# Mutating a nanobody against a Crp/Fnr family regulator

The target is a Crp/Fnr family transcriptional regulator from Gammaproteobacteria, possibly just one domain of it. The binder is a 121-residue nanobody.

Target sequence: MEMLNLNKGRKQSAELVKLFEQLDAPSRRSLLDYAQWLAERGGRRTDEAEPDAPTRPLDIPRPESESVIKAIKRLSATYPMIDRGKLFNQTSTLMTQHVMQGREAADIIDELEALFRAEFEKLEGAE

Starting nanobody: QVQLQESGGGLEQPGGSLRLSCATSGVGYKIKLIGWYRQAPGKQRELVATFVGEDLPNYADFVEGRFTISRDNAKNTVYLQMNGLRPEDTAVYYCHAIAKRPGSRVLETYWGQGTQVTVSS

Folding the sequences together gives this model.
Amino acid sequence: MEMLNLNKGRKQSAELVKLFEQLDAPSRRSLLDYAQWLAERGGRRTDEAEPDAPTRPLDIPRPESESVIKAIKRLSATYPMIDRGKLFNQTSTLMTQHVMQGREAADIIDELEALFRAEFEKLEGAE
Amino acid sequence: QVQLQESGGGLEQPGGSLRLSCATSGVGYKIKLIGWYRQAPGKQRELVATFVGEDLPNYADFVEGRFTISRDNAKNTVYLQMNGLRPEDTAVYYCHAIAKRPGSRVLETYWGQGTQVTVSS
């Protein structure tokens, strides 16, 4: 089992590098940003204590222009009371719509903002 | 401003079905999220099901596959098909929306007046 997993991981890494080298610069940036986001979510279970999250959203202004990845990071910081994995499937689906289906960043970011606000309102109602 | 009008509530037997409707109106507003919450007697309001954008549904765990959210864009209406009803589904069901005007970055939250669903023998 361990030997098979190591060989699969090395084959997947080689394939990822090959695909990455075929991308143009903007697509390389998007792939790296998304990969970083996934890795940070998987690495956040280390020995740090879970502090009490604020009960209210932070006041972080939306910039005039931003990438979808930056918006996800900003919204996660705006709503620290929301569990990190709670919206993973939904944010991943919206990112896929942006990257694979070419939906405009601004529309995706509007939907991300609505998604995070609705989850916050759900938590408020559950108090 | 967005207006939300619910309909389709009523009395039903356990195991029965109801379909709730939420008609939306609001000149110049774009709905970014729409769905259903419910409030049972003595309980706090809780999410039942939502759409983000056109086709990204989210369901509360207690739905357990019994309810389906859908929409008809030609009628500006969102539906909640409720099957396998149980007495614990008894509640006032509220339509909920988050919307914005084109060009604005400010999102606004809207609620309907609610429709009663009662499940009893």

The target site is mostly helical, covering Gln90, Thr93, Leu94 and much of Asp110 to Lys122, with loop residues Arg62 to Glu64, Gly125 and Ala126 alongside. Numbering runs sequentially along each chain, without an antibody scheme.

All structures and outcomes here come from modelling, so they are plausible predictions that no experiment has checked. Each mutant is compared with the working design, the best nanobody so far. At the outset, the model cannot place the nanobody reliably on the target.

## L33V/K100R/L107R

What happens with a smaller side chain in CDR1 and two new arginines in CDR3?

Result: The mutant comes out behind in the prediction. Neither version docks convincingly, so there are no dependable contacts to explain why.

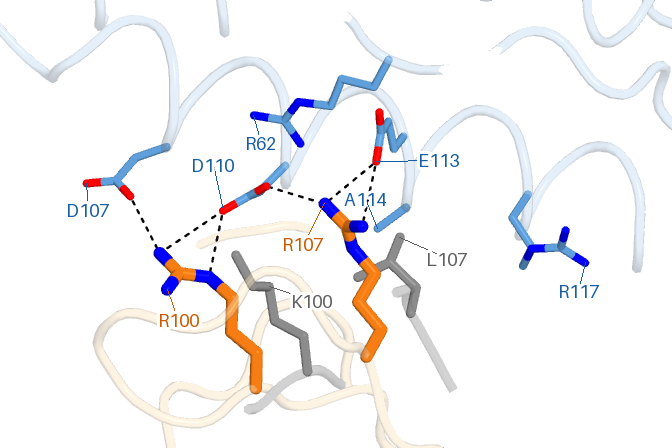
L107R and K100R near target Arg62, Asp110 and Arg117, with old side chains gray, new ones orange and target residues blue. Throughout, dashed lines are the polar contacts of just the one model drawn; a bond that most other predictions lack is treated as absent in the text.

## L33E

How does an acid fare in place of this CDR1 leucine?

Result: It underperforms in silico. The binding position remains uncertain, leaving the cause unclear.

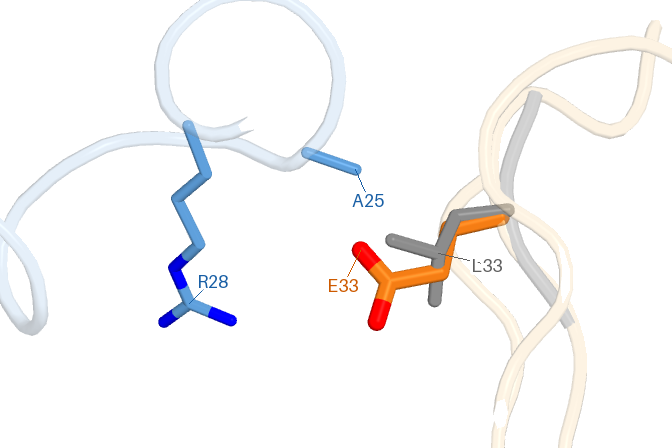
L33E with target Ala25 and Arg28, the old binder overlaid on the new pose.

## G53E/N58L/H96D

What do two acids and a leucine across CDR2 and CDR3 do?

Result: The predicted effect is negative. Again no trustworthy interface emerges, and the starting nanobody stays the working design.

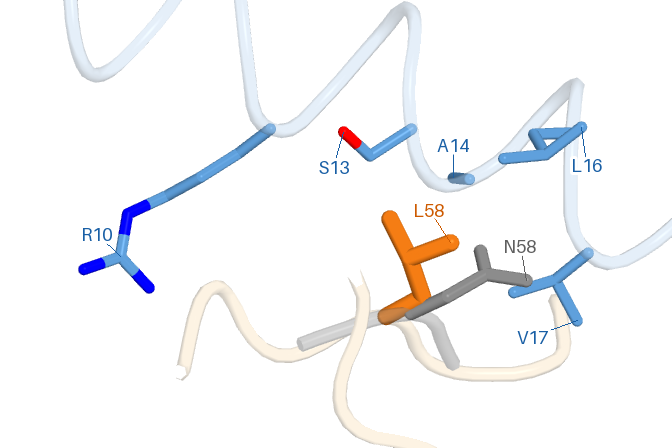
N58L with target Arg10, Ser13 and Leu16, the old binder overlaid on the new pose.

## I98Y

Does an aromatic ring suit this CDR3 position?

Result: I98Y is predicted to be helpful and is carried forward. The nanobody now has a credible placement, with its Tyr98 resting against target Ala114 and Arg117 and hydrogen bonding to Glu121. A ring tipped with a hydroxyl plausibly suits this mix of nonpolar surface and charge.

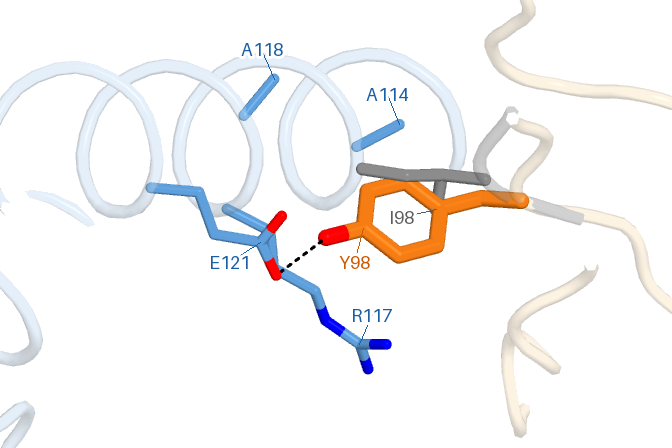
I98Y beside target Ala114, Arg117, Ala118 and Glu121.

## K32W

What if a CDR1 lysine becomes tryptophan?

Result: Predicted affinity is much lower. Binder Lys32 forms salt bridges with target Asp107 and Asp110, and with tryptophan the model loses its defined binding position. This acidic patch probably needs a positive partner more than a bulky ring.

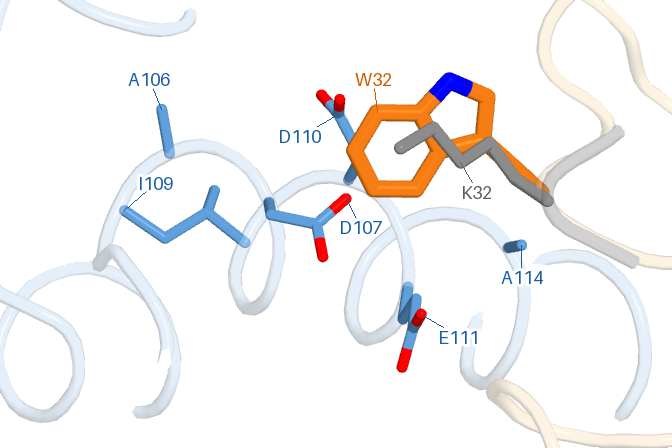
K32W near target Asp107, Asp110 and Glu111, the mutant overlaid on the earlier pose.

## R105L

How does leucine compare with arginine here in CDR3?

Result: The mutant comes out far ahead in the prediction and becomes the working design. Binder Arg105 hydrogen bonds to the backbone of target Arg62 and Pro63 and leans on Arg62 and Glu64. Leucine gives up those bonds but still touches both side-by-side loop partners, Arg62 and Glu64. It may fit their carbon stems well while removing a positive charge beside Arg62.

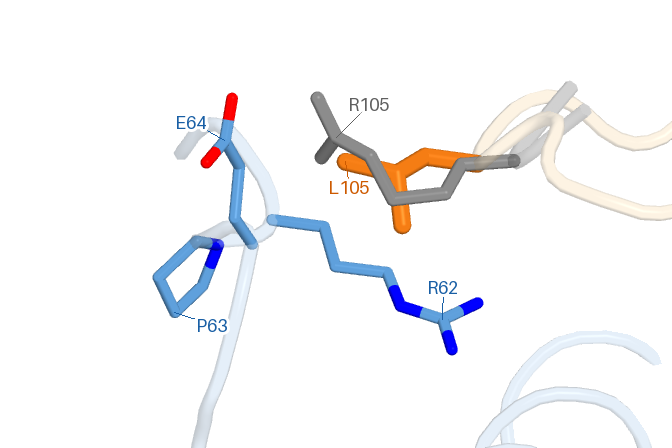
R105L against target Arg62, Pro63 and Glu64.

## L56W/L105Y/L107F

What happens when three leucines turn aromatic?

Result: The trio underperforms badly in silico. In CDR2, binder Leu56 sits against target Gln90, Thr93 and Leu94. In CDR3, Leu105 meets the target's Arg62 loop and Leu107 covers Glu113, Ala114 and Arg117. The mutant has no reliable placement, perhaps through crowding, though no single ring can be blamed.

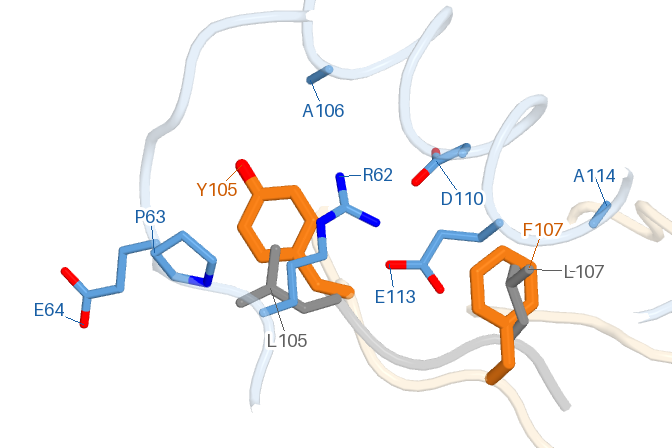
L107F and L105Y near target Arg62, Glu64, Glu113 and Ala114.

## L105V

What does shortening this side chain by one carbon do?

Result: Predicted affinity is lower. Binder Val105 still touches target Arg62 but loses Glu64, suggesting that leucine's extra reach matters.

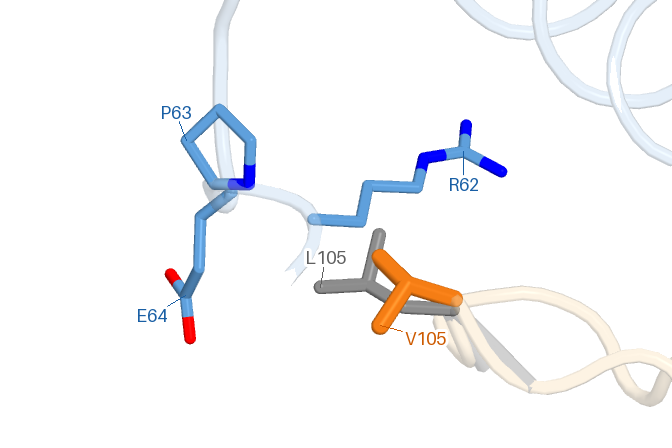
L105V beside target Arg62, Pro63 and Glu64.

## L33W/N58Y/L105A

How do two large rings and an alanine fare together?

Result: The combination is predicted to be very harmful. In the working design, binder Leu33 touches target Ala114, Asn58 hydrogen bonds to Glu119 and Lys122, and Leu105 lies along Arg62 and Glu64. With all three changed, the docking becomes uncertain. Added bulk, lost bonds and reduced reach could each contribute.

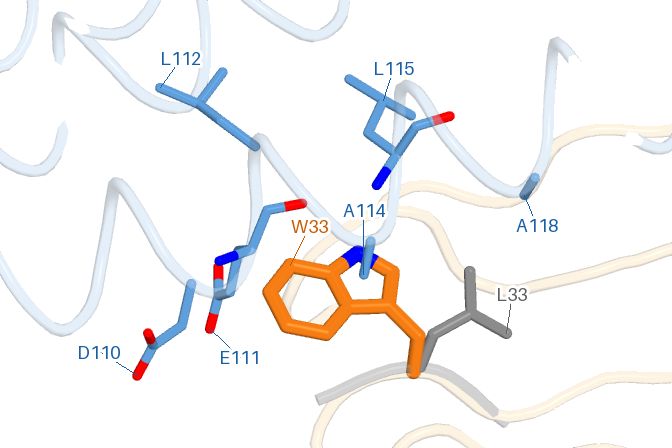
L33W near target Ala114, Leu115 and Ala118, the mutant overlaid on the earlier pose.

## D55Y/N58E/Y98I

What comes of two CDR2 mutations combined with a return to isoleucine in CDR3?

Result: This mutant outperforms the working design in silico, and all three mutations are carried forward. Binder Glu58 trades asparagine's hydrogen bonds for a salt bridge with target Lys122 and a hydrogen bond to Gln90, although it sits near the like-charged Glu119. Binder Ile98 keeps target Ala114 and Arg117 and adds Ala118. Position 55 has no lasting target contact in either form.

Elsewhere, binder Leu33 gains target Ala118, binder His96 bonds to Glu121, and binder Lys100 ends up near the positive Arg62. Three binder-to-target links disappear: Lys32 to Asp107, Val52 to Leu115, and the Tyr59 backbone to Lys122. The gain cannot be assigned to any one mutation.

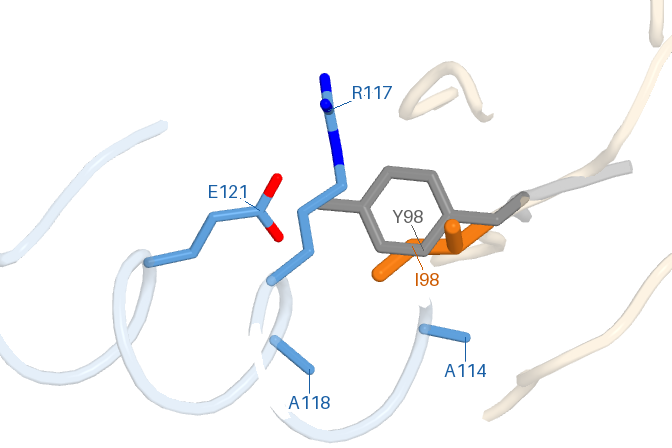
Y98I beside target Ala114, Arg117, Ala118 and Glu121.

## L33Y

How does tyrosine do at this CDR1 position?

Result: It comes out far behind in the prediction. Binder Tyr33 keeps leucine's contacts with target Ala114 and Ala118 and adds Leu115. However, binder Leu56 loses target Gln90 and Leu94, and binder Glu58 moves away from Glu119. The larger ring may push CDR2 out of place, costing more than it adds.

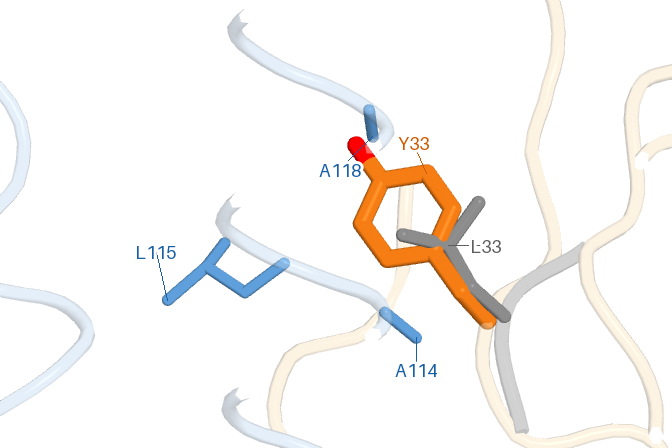
L33Y against target Ala114, Leu115 and Ala118.

## I98M

What if the branched side chain becomes a flexible, unbranched one?

Result: The predicted effect is strongly negative. Binder Met98 touches the same target residues, Ala114, Arg117 and Ala118, so its own contacts do not explain the drop. Binder Leu33 loses target Ala118, binder Thr109 no longer rests on Glu121, and binder Lys100 leaves Arg62. Methionine may support the surrounding loops less well.

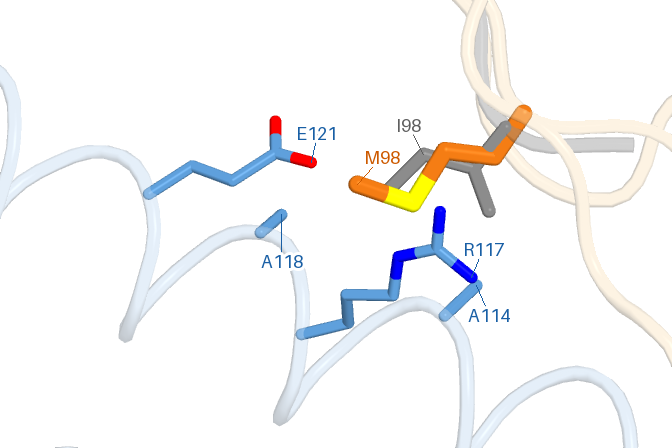
I98M beside target Ala114, Arg117, Ala118 and Glu121.

## K100S

What does a small, neutral residue do in place of this CDR3 lysine?

Result: Predicted affinity falls sharply. Binder Lys100 lies near the like-charged target Arg62 but forms a salt bridge with Asp110. With serine, the model cannot settle on a placement, suggesting that the bridge outweighs the repulsion.

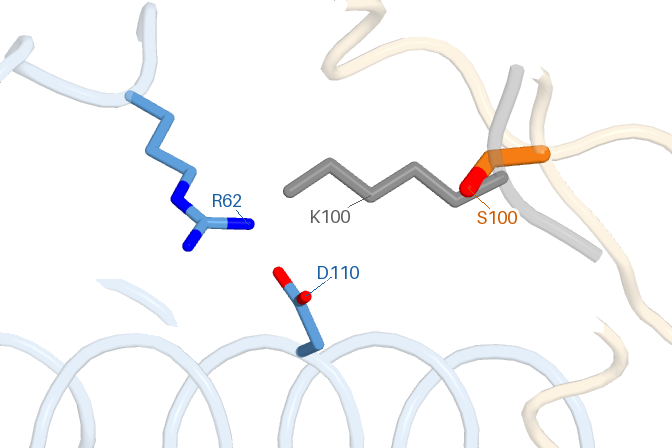
K100S near target Arg62 and Asp110.

## L105W

How does the largest side chain fare against the target loop?

Result: The mutant underperforms by a wide margin in silico. Binder Trp105 touches target Pro63 as well as Arg62 and Glu64, and binder Leu107 gains contact with Arg117. But the backbone hydrogen bond from position 105 to target Arg62 is gone. The ring may distort the fit between the two loops despite its extra contact.

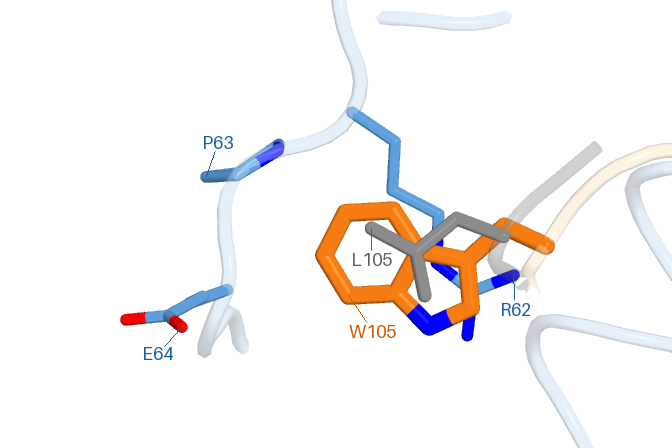
L105W against target Arg62, Pro63 and Glu64.

## L107T/E108Y/T109H

What happens when three consecutive CDR3 residues change?

Result: They are predicted to be very harmful together. Binder Leu107 covers target Glu113 and Ala114, with its backbone bonded to Arg117. Binder Glu108 only grazes Arg117, while Thr109 hydrogen bonds to Arg117 and Glu121. The mutant no longer docks convincingly, possibly because it disturbs both the nonpolar contact and these bonds.

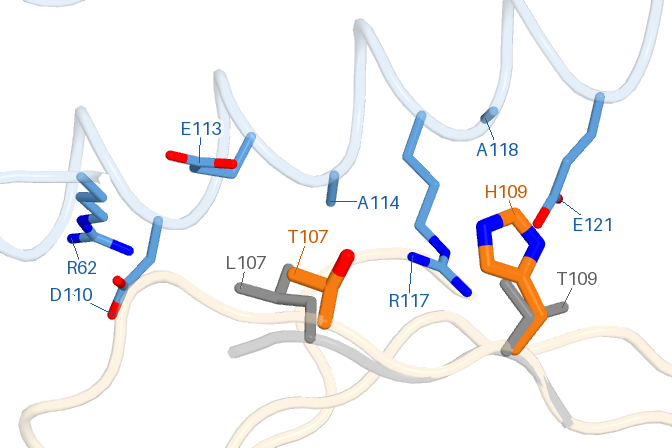
T109H and L107T near target Glu113, Ala114, Arg117 and Glu121, the mutant overlaid on the earlier pose.

## E58Y/H96N/K100H

What follows from exchanging three polar residues across CDR2 and CDR3?

Result: The mutant lands far behind in the prediction. Binder Glu58 pairs with target Lys122 and Gln90, binder His96 with Glu121, and binder Lys100 with Asp110. Their replacements leave no dependable interface. Removing two salt bridges is a likely cause, though the mutations are not separated here.

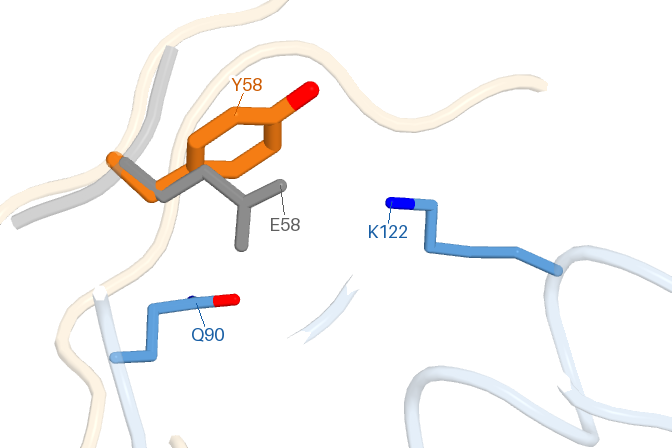
E58Y near target Gln90 and Lys122, the mutant overlaid on the earlier pose.

## The final design

The best design is the D55Y/N58E/Y98I mutant, which differs from the start by D55Y/N58E/R105L. It comes out far ahead of the start in the prediction, with a moderately confident interface.

Final nanobody: QVQLQESGGGLEQPGGSLRLSCATSGVGYKIKLIGWYRQAPGKQRELVATFVGEYLPEYADFVEGRFTISRDNAKNTVYLQMNGLRPEDTAVYYCHAIAKRPGSLVLETYWGQGTQVTVSS

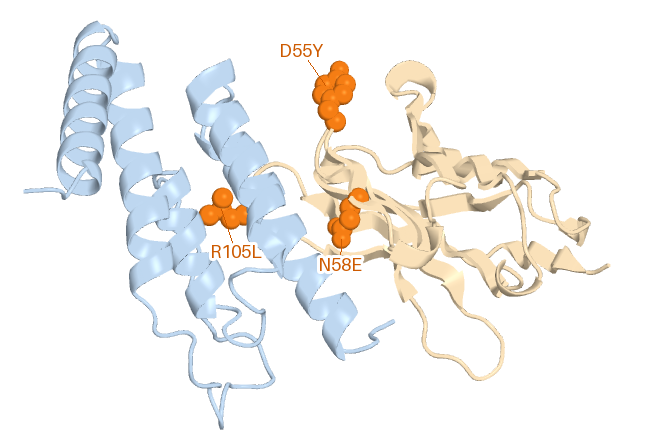
The final complex, with the target pale blue, the binder pale orange and side chains that differ from the start as orange spheres.

## What this target wants

The predictions favor medium-sized hydrophobic residues over the target's Ala114 and Ala118 patch: binder Leu33 and Ile98, with Leu107 beside them. Tyrosine also serves at 98, and beats isoleucine in the starting background. Binder Leu56 covers target Gln90, Thr93 and Leu94, while at 105 leucine suits the Arg62 loop better than arginine, valine or tryptophan.

Around these, they favor complementary polar partners. Binder Lys32 and Lys100 meet target Asp110, binder Glu58 meets Lys122 and Gln90, and binder His96 and Thr109 bond to Glu121, with Thr109 also reaching Arg117.

The predictions argue against aromatic bulk at binder positions 32, 33 and 105, methionine at 98, and giving up either lysine. Extra contacts at one position are a poor guide when they come with losses nearby.